# A nanobody against a TonB C-terminal domain-containing protein

The target is the TonB C-terminal domain-containing protein of Chondromyces crocatus.

Target sequence: MTGDVPKIDQKLAKLTDKIATCIADHGGLSAKSATLKLQFLVRTTGRAESVEIASKKSISDEAAQCVRTLLKGRSVGTPSDDPTGVTLTITLKPR

Starting nanobody, numbered sequentially along the chain rather than by an antibody scheme: DVQLVESGGGLVQPGGSLRLSCAASESSLNNYIMAWYRQGPGEQRELVAVITSSGTAAYADSVKGRFTISRDNAKNMVYLLMSNLRPEDTAVYYCNRLWEGPWGQGTQVTVSS

Folding the sequences together gives this model.
């Protein structure tokens, strides 16, 4: 089986408000929905490394970079294998 | 959507070398971390190597020092150079965008005397 980061959902749940702030501070949402896909590696330190924006739709470059910065170096949990790759897809909808 | 096609597998003796290729149908690889995975008989698919969009690589301990991942963004290609192959490297090898579908058919590598 590919590697896993068991506590990652708990760790990422704390970022929901901060992600929303990144969007609001950088133009908000201009479409019915938006998608941001990020990828990163987790090594034995348990921190998100090499965080990259893989794709985005209907989100400004500045907002996407803001979210990327939130993840950079953040403790996301101990991986089951070294290295472990994570693809994170965030779907956002205006209220 | 992207289509990924693996090639370069085959039958090789222990200690031998192979270079695997992963071709993408479009430039959708440019921003992605790309990875090679392998799945041996009766085993689960495991990550072997990764390479970031800027070219930084990392490897599973089982292949470190023997395998080299590389990419050519202009050609939309990812490669895996495998050296000093062992029977336990026998598997179907797949490239992928960090388990982000879609998957190709893979390419079989068989290491046997």
């Amino acid at each position: 089986m590919t590697g896993d980061v068991p506590k990652i959902d708990q760790k990422l749940a704390k970022l929901t408000d901060k992600i929303a702030t990144c969007i609001a501070d950088h133009g908000g949402l201009s479409a019915k929905s938006a998608t941001l896909k990020l990828q990163f590696l987790v090594r034995t330190t348990g921190r998100a490394e090499s965080v990259e924006i893989a794709s985005k739709k209907s989100i400004s470059d500045e907002a996407a970079q803001c979210v990327r910065t939130l993840l950079k170096g953040r403790s996301v949990g101990t991986p089951s294998d070294d290295p472990t790759g994570v693809t994170l897809t965030i779907t956002l909808k205006p209220r | 959507d992207v289509q990924l096609v693996e090639s370069g597998g085959g039958l090789v003796q222990p200690g031998g070398s192979l270079r695997l290729s992963c071709a993408a149908s479009e430039s959708s690889l440019n921003n992605y971390i790309m990875a090679w995975y392998r799945q041996g008989p009766g085993e689960q698919r495991e990550l072997v190597a990764v390479i970031t969009s800027s070219g930084t690589a990392a490897y599973a301990d089982s292949v470190k020092g023997r395998f080299t991942i590389s990419r050519d963004n202009a050609k939309n290609m990812v490669y895996l150079l495998m050296s000093n192959l062992r029977p336990e490297d026998t598997a179907v090898y797949y490239c992928n965008r960090l388990w982000e579908g879609p998957w190709g058919q893979g390419t079989q590598v068989t290491v046997s005397s």

All structures and binding outcomes here are computed predictions, not measurements.

## CDR2 and its neighbouring loops

Trial 1 makes T56I + A57T in the binder's CDR2, and the modelled interaction gets stronger. Neither original residue has a steady contact with the target. I56 now grazes target S50, while T57 still has no lasting partner. Such a small difference hardly explains the gain, and neither replacement is tested alone. Both carry forward in the current lead.

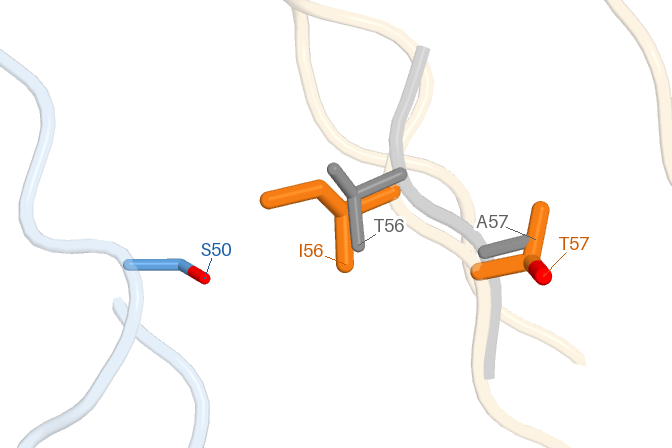
T56I + A57T beside target S50, with old side chains in gray, new ones in orange and target residues in blue. These views use one predicted model apiece and draw its polar contacts as dashes; the text goes by what most predictions agree on, which may be fewer bonds.

Trial 2, V50I + L98N, is predicted to bind more weakly than the current lead. In CDR2, I50 keeps valine's contact with target L41 and adds P83 and T84. In CDR3, L98 lies against target Q39, G85 and V86 and makes a backbone hydrogen bond to T87, whereas the polar N98 holds only G85, touching it and bonding to its backbone.

The pose also shifts. Binder N31 and Y32 leave target A54, and the backbone bond to target Q39 passes from binder I33 to N31 and S53. The new arrangement seems a poorer fit, though either replacement could be responsible. Neither is kept.

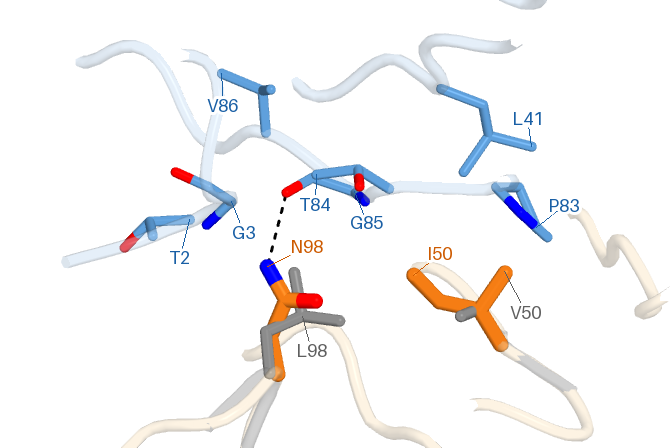
V50I + L98N near target L41, P83, T84, G85 and V86, with the old binder laid onto the new pose.

With Y32R + T52K, trial 3 is far inferior by the score. In the current lead, Y32 of CDR1 rests on target A54, and T52 of CDR2 lightly touches target L41 and S50. The variant cannot be placed on the target with confidence, so its contacts are unknown. Long, positively charged side chains may suit these largely uncharged spots poorly.

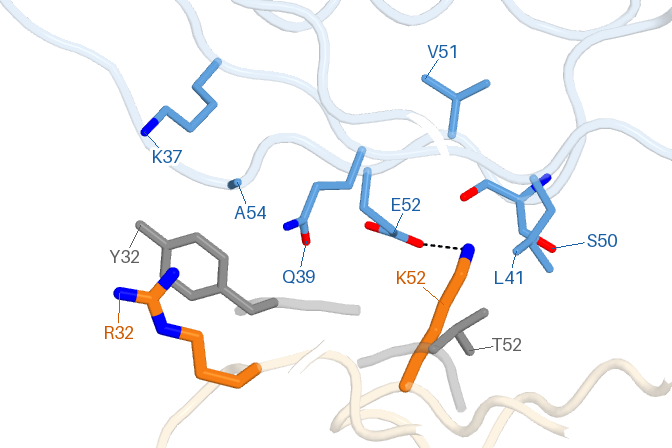
Y32R + T52K among target Q39, L41, S50, E52 and A54.

Trial 4 tries T52S alone, and the modelled interaction gets much weaker. Serine keeps the hydroxyl and gives up just a methyl group, yet no reliable pose emerges. Threonine's faint contacts with target L41 and S50 do not account for so large a loss. Its branched shape may help to set the CDR2 loop, and T52 stays.

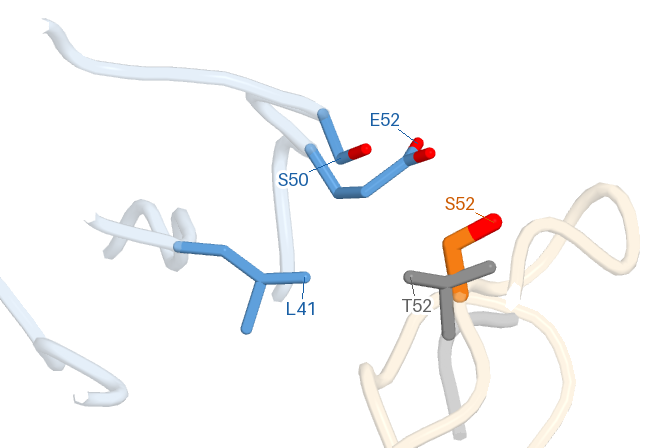
T52S next to target L41, S50 and E52.

## CDR3 and the target's strands

In trial 5, L98F is predicted to bind far more weakly. Binder L98 fits against target Q39, G85 and V86 while bonding through the backbone to T87. With phenylalanine, the docking becomes uncertain. Both side chains are hydrophobic, so shape is the likely problem: a broad, rigid ring may not fit where leucine does.

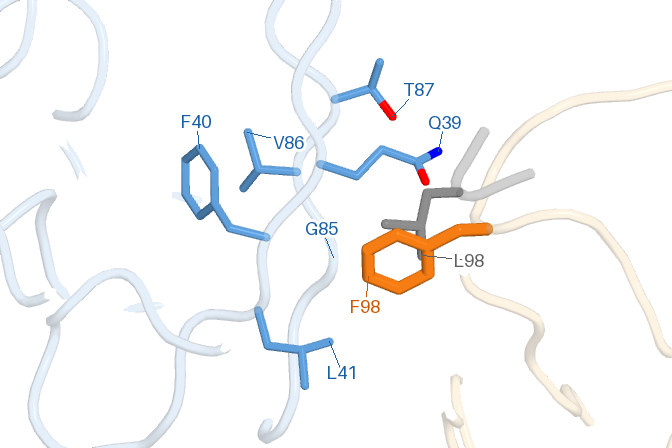
L98F with target Q39, L41, G85, V86 and T87.

Trial 6 brings L98S, which is also far inferior by the score and has no dependable pose. A small polar serine presumably cannot cover the surface that leucine buries around target Q39, G85 and V86. With both a larger and a smaller residue losing, this site appears to need a close match in size. The current lead keeps L98.

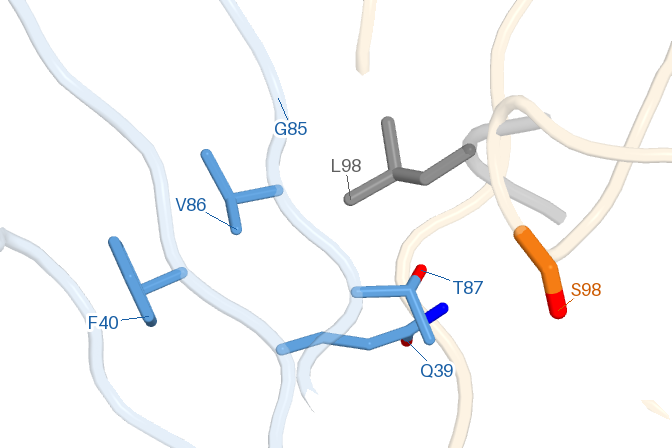
L98S near target Q39, G85, V86 and T87, with the variant laid onto the earlier design's pose.

## CDR1 and the loops around it

N31S, in trial 7, leaves the modelled interaction essentially unchanged. Binder N31 sits against target A54. Serine preserves that contact and adds a hydrogen bond to the A54 backbone. The bond brings no evident benefit, perhaps because it only takes the place of a bond to water. N31 is retained.

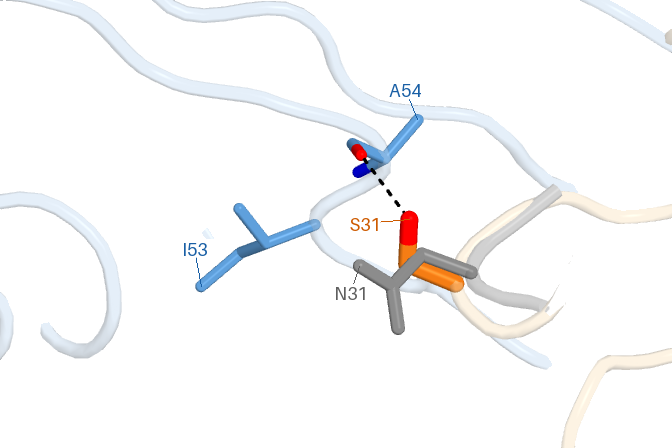
N31S beside target I53 and A54.

Trial 8 combines Y32T + E100Y and is predicted to bind much more weakly. In the current lead, Y32 contacts target A54, and E100 of CDR3 lies against target K37 and T87, forming a salt bridge with the lysine. The variant yields no trustworthy pose. Threonine offers less surface than an aromatic ring, and tyrosine has no negative charge to pair with K37. Either loss could matter, and both replacements are dropped.

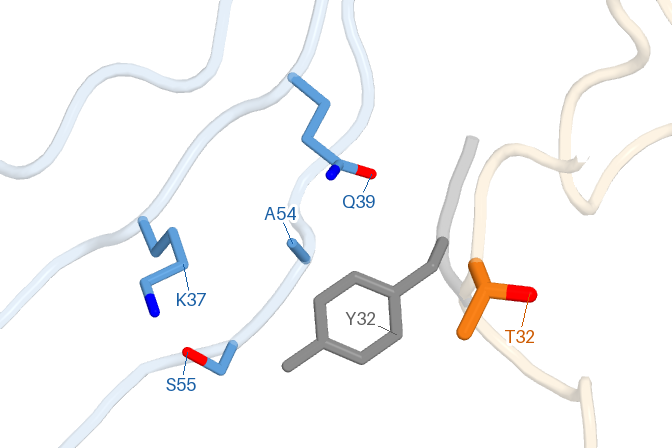
Y32T with target K37, Q39, A54 and S55.

For trial 9 the replacements are L29I + I33F, both in CDR1, and the result is superior by the score. Binder position 29 has no steady target contact before or after. I33 makes a backbone hydrogen bond to target Q39 and lies across Q39, F40 and L41. F33 keeps all of this and extends to target S50 and E52.

The ring thus spans more of the target's strand surface, a plausible source of the gain, although an indirect effect of I29 cannot be excluded. Both replacements join the current lead.

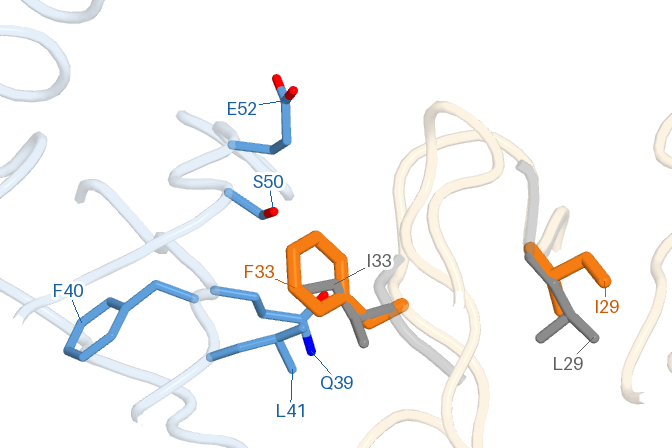
L29I + I33F with target Q39, F40, L41, S50 and E52.

## Positions 33, 98 and 100 around target Q39

Under L98N + E100M, trial 10, the modelled interaction gets far weaker. The current lead uses L98 to contact target Q39 and G85 and to bond with T87, and E100 to pair with target K37. No credible pose is found for the variant. It makes a hydrophobic contact polar and removes the salt bridge's negative charge, so there are two possible causes that this trial cannot separate.

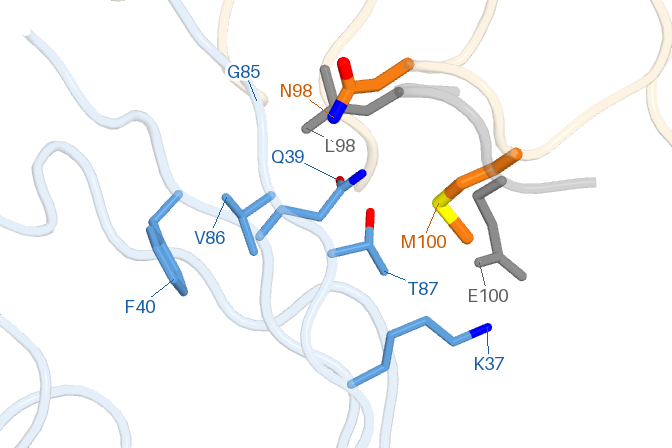
L98N + E100M near target K37, Q39, G85, V86 and T87.

Trial 11, F33L, is predicted to bind far more weakly than the current lead. Leucine keeps the backbone bond to target Q39 and the contacts with Q39, F40, L41 and E52, but no longer reaches S50. Binder Y32 gains a contact with Q39, and binder S53 a hydrogen bond to E52, without making up the difference. The contacts change little for so large a drop, which suggests that the close fit of a flat ring matters more than simply touching the same residues.

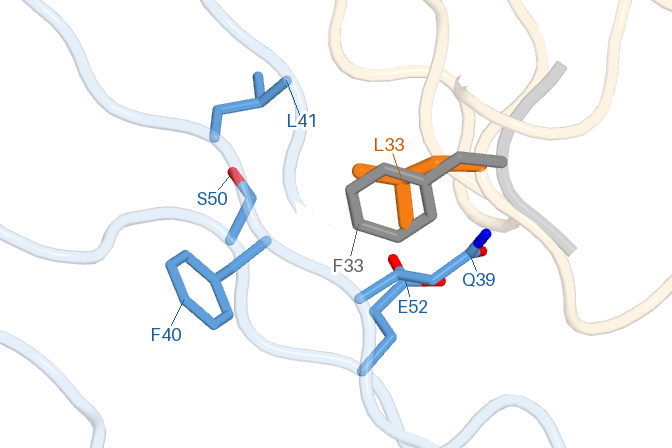
F33L against target Q39, F40, L41, S50 and E52.

Trial 12 makes F33L + L98F and proves far inferior by the score. In the current lead, both positions contact target Q39, with F33 extending toward S50 and L98 toward G85. Exchanging the two side chains leaves the binder without a well-defined pose. Its composition is the same, so the placement of each hydrophobic shape appears to be what counts.

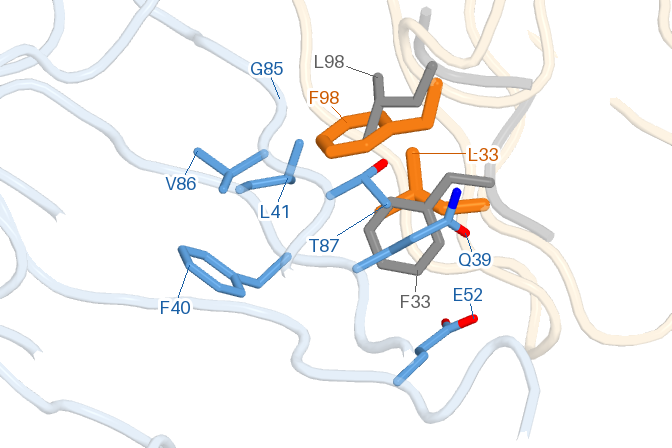
F33L + L98F among target Q39, F40, L41, E52, G85 and T87.

Trial 13 repeats L98F, now with I29 and F33 present, and the modelled interaction again gets much weaker. This time there is a pose to inspect. F98 keeps target G85 and picks up L41, but loses leucine's contact with Q39 and its backbone bond to T87. Binder R97 also loses its backbone bond to Q39. The ring seems to push CDR3 out of the position that allows these bonds, in keeping with the poor fit inferred in trial 5. The current lead stands.

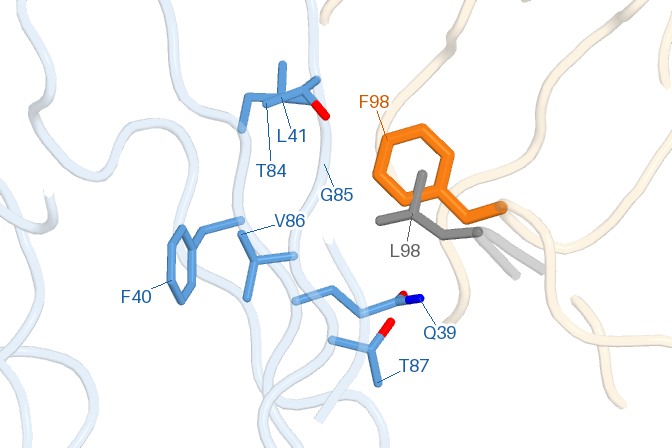
L98F near target Q39, L41, T84, G85 and T87.

## The patch at target L41, P83 and T84, and the loops facing it

Trial 14 introduces A58L in CDR2, and the design is predicted to bind more tightly. Alanine touches only target P83, while leucine reaches L41, P83 and T84. It probably fills space that a methyl group leaves open on this mostly nonpolar patch.

The framework adjusts too. Binder L47 moves from target P83 to T84, binder D61 gains a contact and a backbone hydrogen bond with target D82, and binder K64 no longer sits close to the like-charged target R43. A58L becomes part of the current lead.

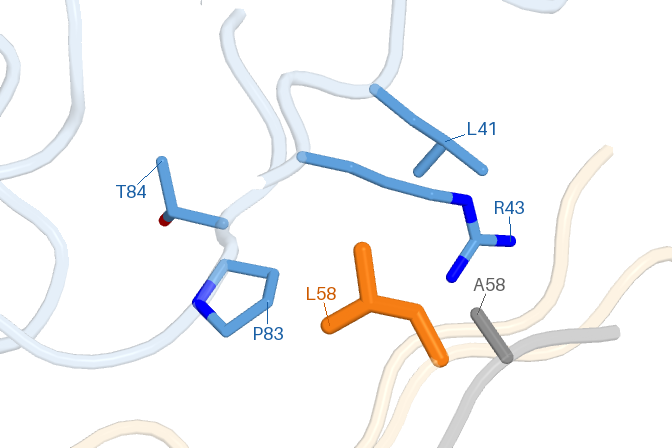
A58L with target L41, R43, P83 and T84.

F33N + L58A makes trial 15 far inferior by the score. It removes the ring that spans target Q39 to E52 and the leucine that covers L41, P83 and T84, and the variant has no convincing pose. The previous lead docks with A58, so that failure points to N33. A small polar amide is probably a poor cover for target F40 and L41.

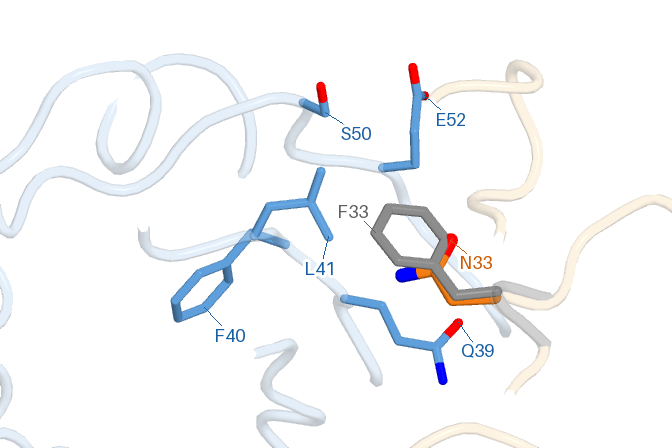
F33N near target Q39, F40, L41, S50 and E52, with the variant laid onto the earlier design's pose.

In trial 16, L58F makes the modelled interaction much weaker. Despite its size, phenylalanine touches only target L41, giving up P83 and T84. Binder L47 slips back from T84 to P83, binder T52 loses L41, and binder D61 loses its backbone bond to target D82. The ring appears unable to settle where leucine does, and seems to disturb its neighbours as well.

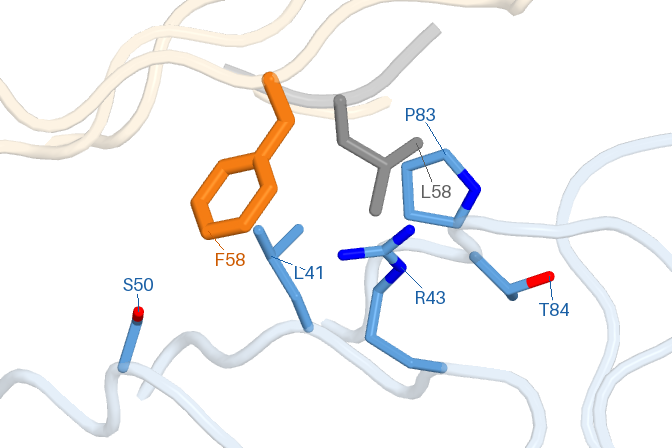
L58F beside target L41, P83 and T84.

Trial 17, Y32L + L98V, is predicted to bind far more weakly. Y32 normally meets target A54, and L98 meets target Q39, G85 and V86 while bonding to T87. The variant's placement is too uncertain to read new contacts from. Both replacements are hydrophobic but smaller, and valine branches closer to the backbone, so lost reach at either site could be the cause.

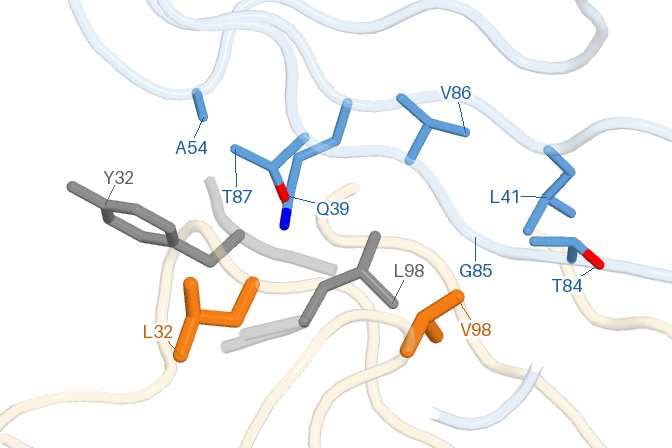
Y32L + L98V among target Q39, A54, G85, V86 and T87.

With N31M + F33Y, trial 18 comes out far inferior by the score and gives no reliable pose. Methionine puts a longer, nonpolar chain where N31 touches target A54. Tyrosine keeps the ring that lies over target Q39, F40, L41, S50 and E52, but adds a hydroxyl that may lack room or a bonding partner. Because the two come together, neither can be singled out.

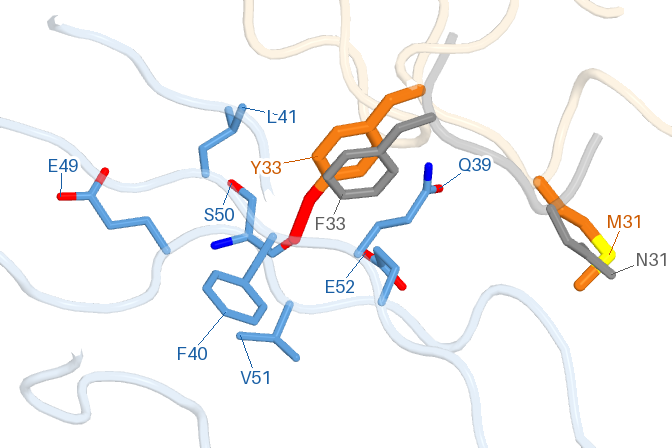
N31M + F33Y near target Q39, F40, L41, S50 and E52.

Trial 19 tests L58T, and the modelled interaction gets far weaker. Like alanine, threonine reaches only target P83, leaving L41 and T84. Binder L47 loses T84, and binder D61 loses both its contact and its backbone bond with target D82. Threonine is probably too short and too polar for this patch, which among the residues tried only leucine spans. L58 stays.

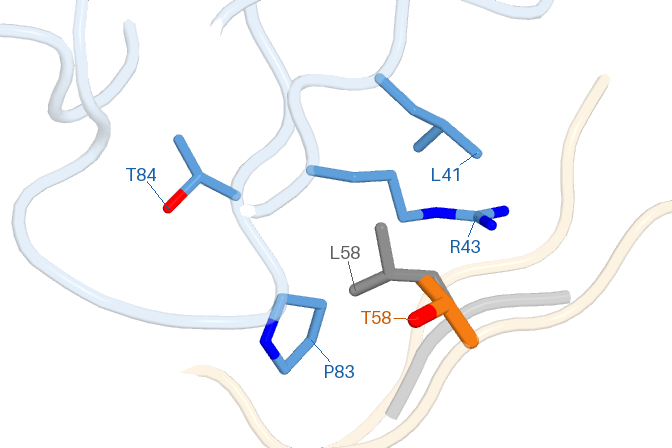
L58T with target L41, P83 and T84.

## The resulting complex

The best design overall is the lead from trial 14, carrying L29I + I33F + T56I + A57T + A58L. It is predicted to bind far more tightly than the starting nanobody, with moderate confidence in the modelled interface.

Final sequence: DVQLVESGGGLVQPGGSLRLSCAASESSINNYFMAWYRQGPGEQRELVAVITSSGITLYADSVKGRFTISRDNAKNMVYLLMSNLRPEDTAVYYCNRLWEGPWGQGTQVTVSS

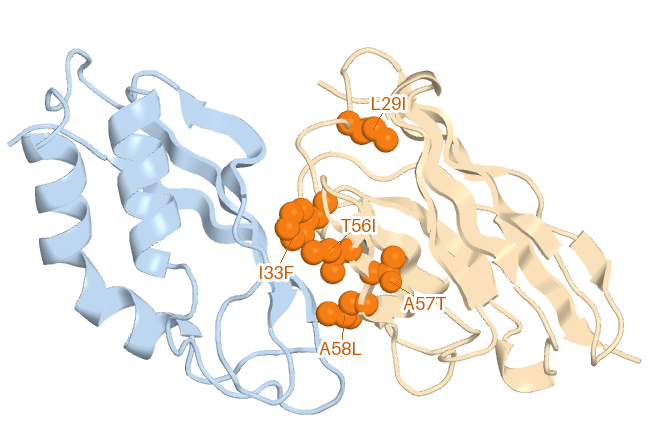
The whole final complex, with the target in pale blue, the binder in pale orange and the side chains that differ from the start as orange spheres.

## What this target wants from a binder

The predictions favor three well-fitted hydrophobic side chains on the binder. Phenylalanine at 33 covers target Q39, F40, L41, S50 and E52. Leucine at 58 bridges target L41, P83 and T84. Leucine at 98 sits against target Q39, G85 and V86. Backbone hydrogen bonds accompany them, from binder F33 and R97 to target Q39, L98 to T87, T57 to R43, and D61 to D82, although that pair also brings like charges together.

Around this core, the predictions favor keeping threonine at binder position 52, next to target L41. They also support keeping Y32 on target A54 and the acidic E100 opposite target K37, though those two are only ever replaced alongside other residues. Binder position 31 accepts asparagine or serine about equally.

The replacements to avoid, by these predictions, are leucine or asparagine at 33, an aromatic ring or a short side chain at 58 or 98, and serine at 52. Extra bulk or an extra hydrogen bond is not enough by itself. The favored designs match the shape of each patch while preserving the backbone bonds around it.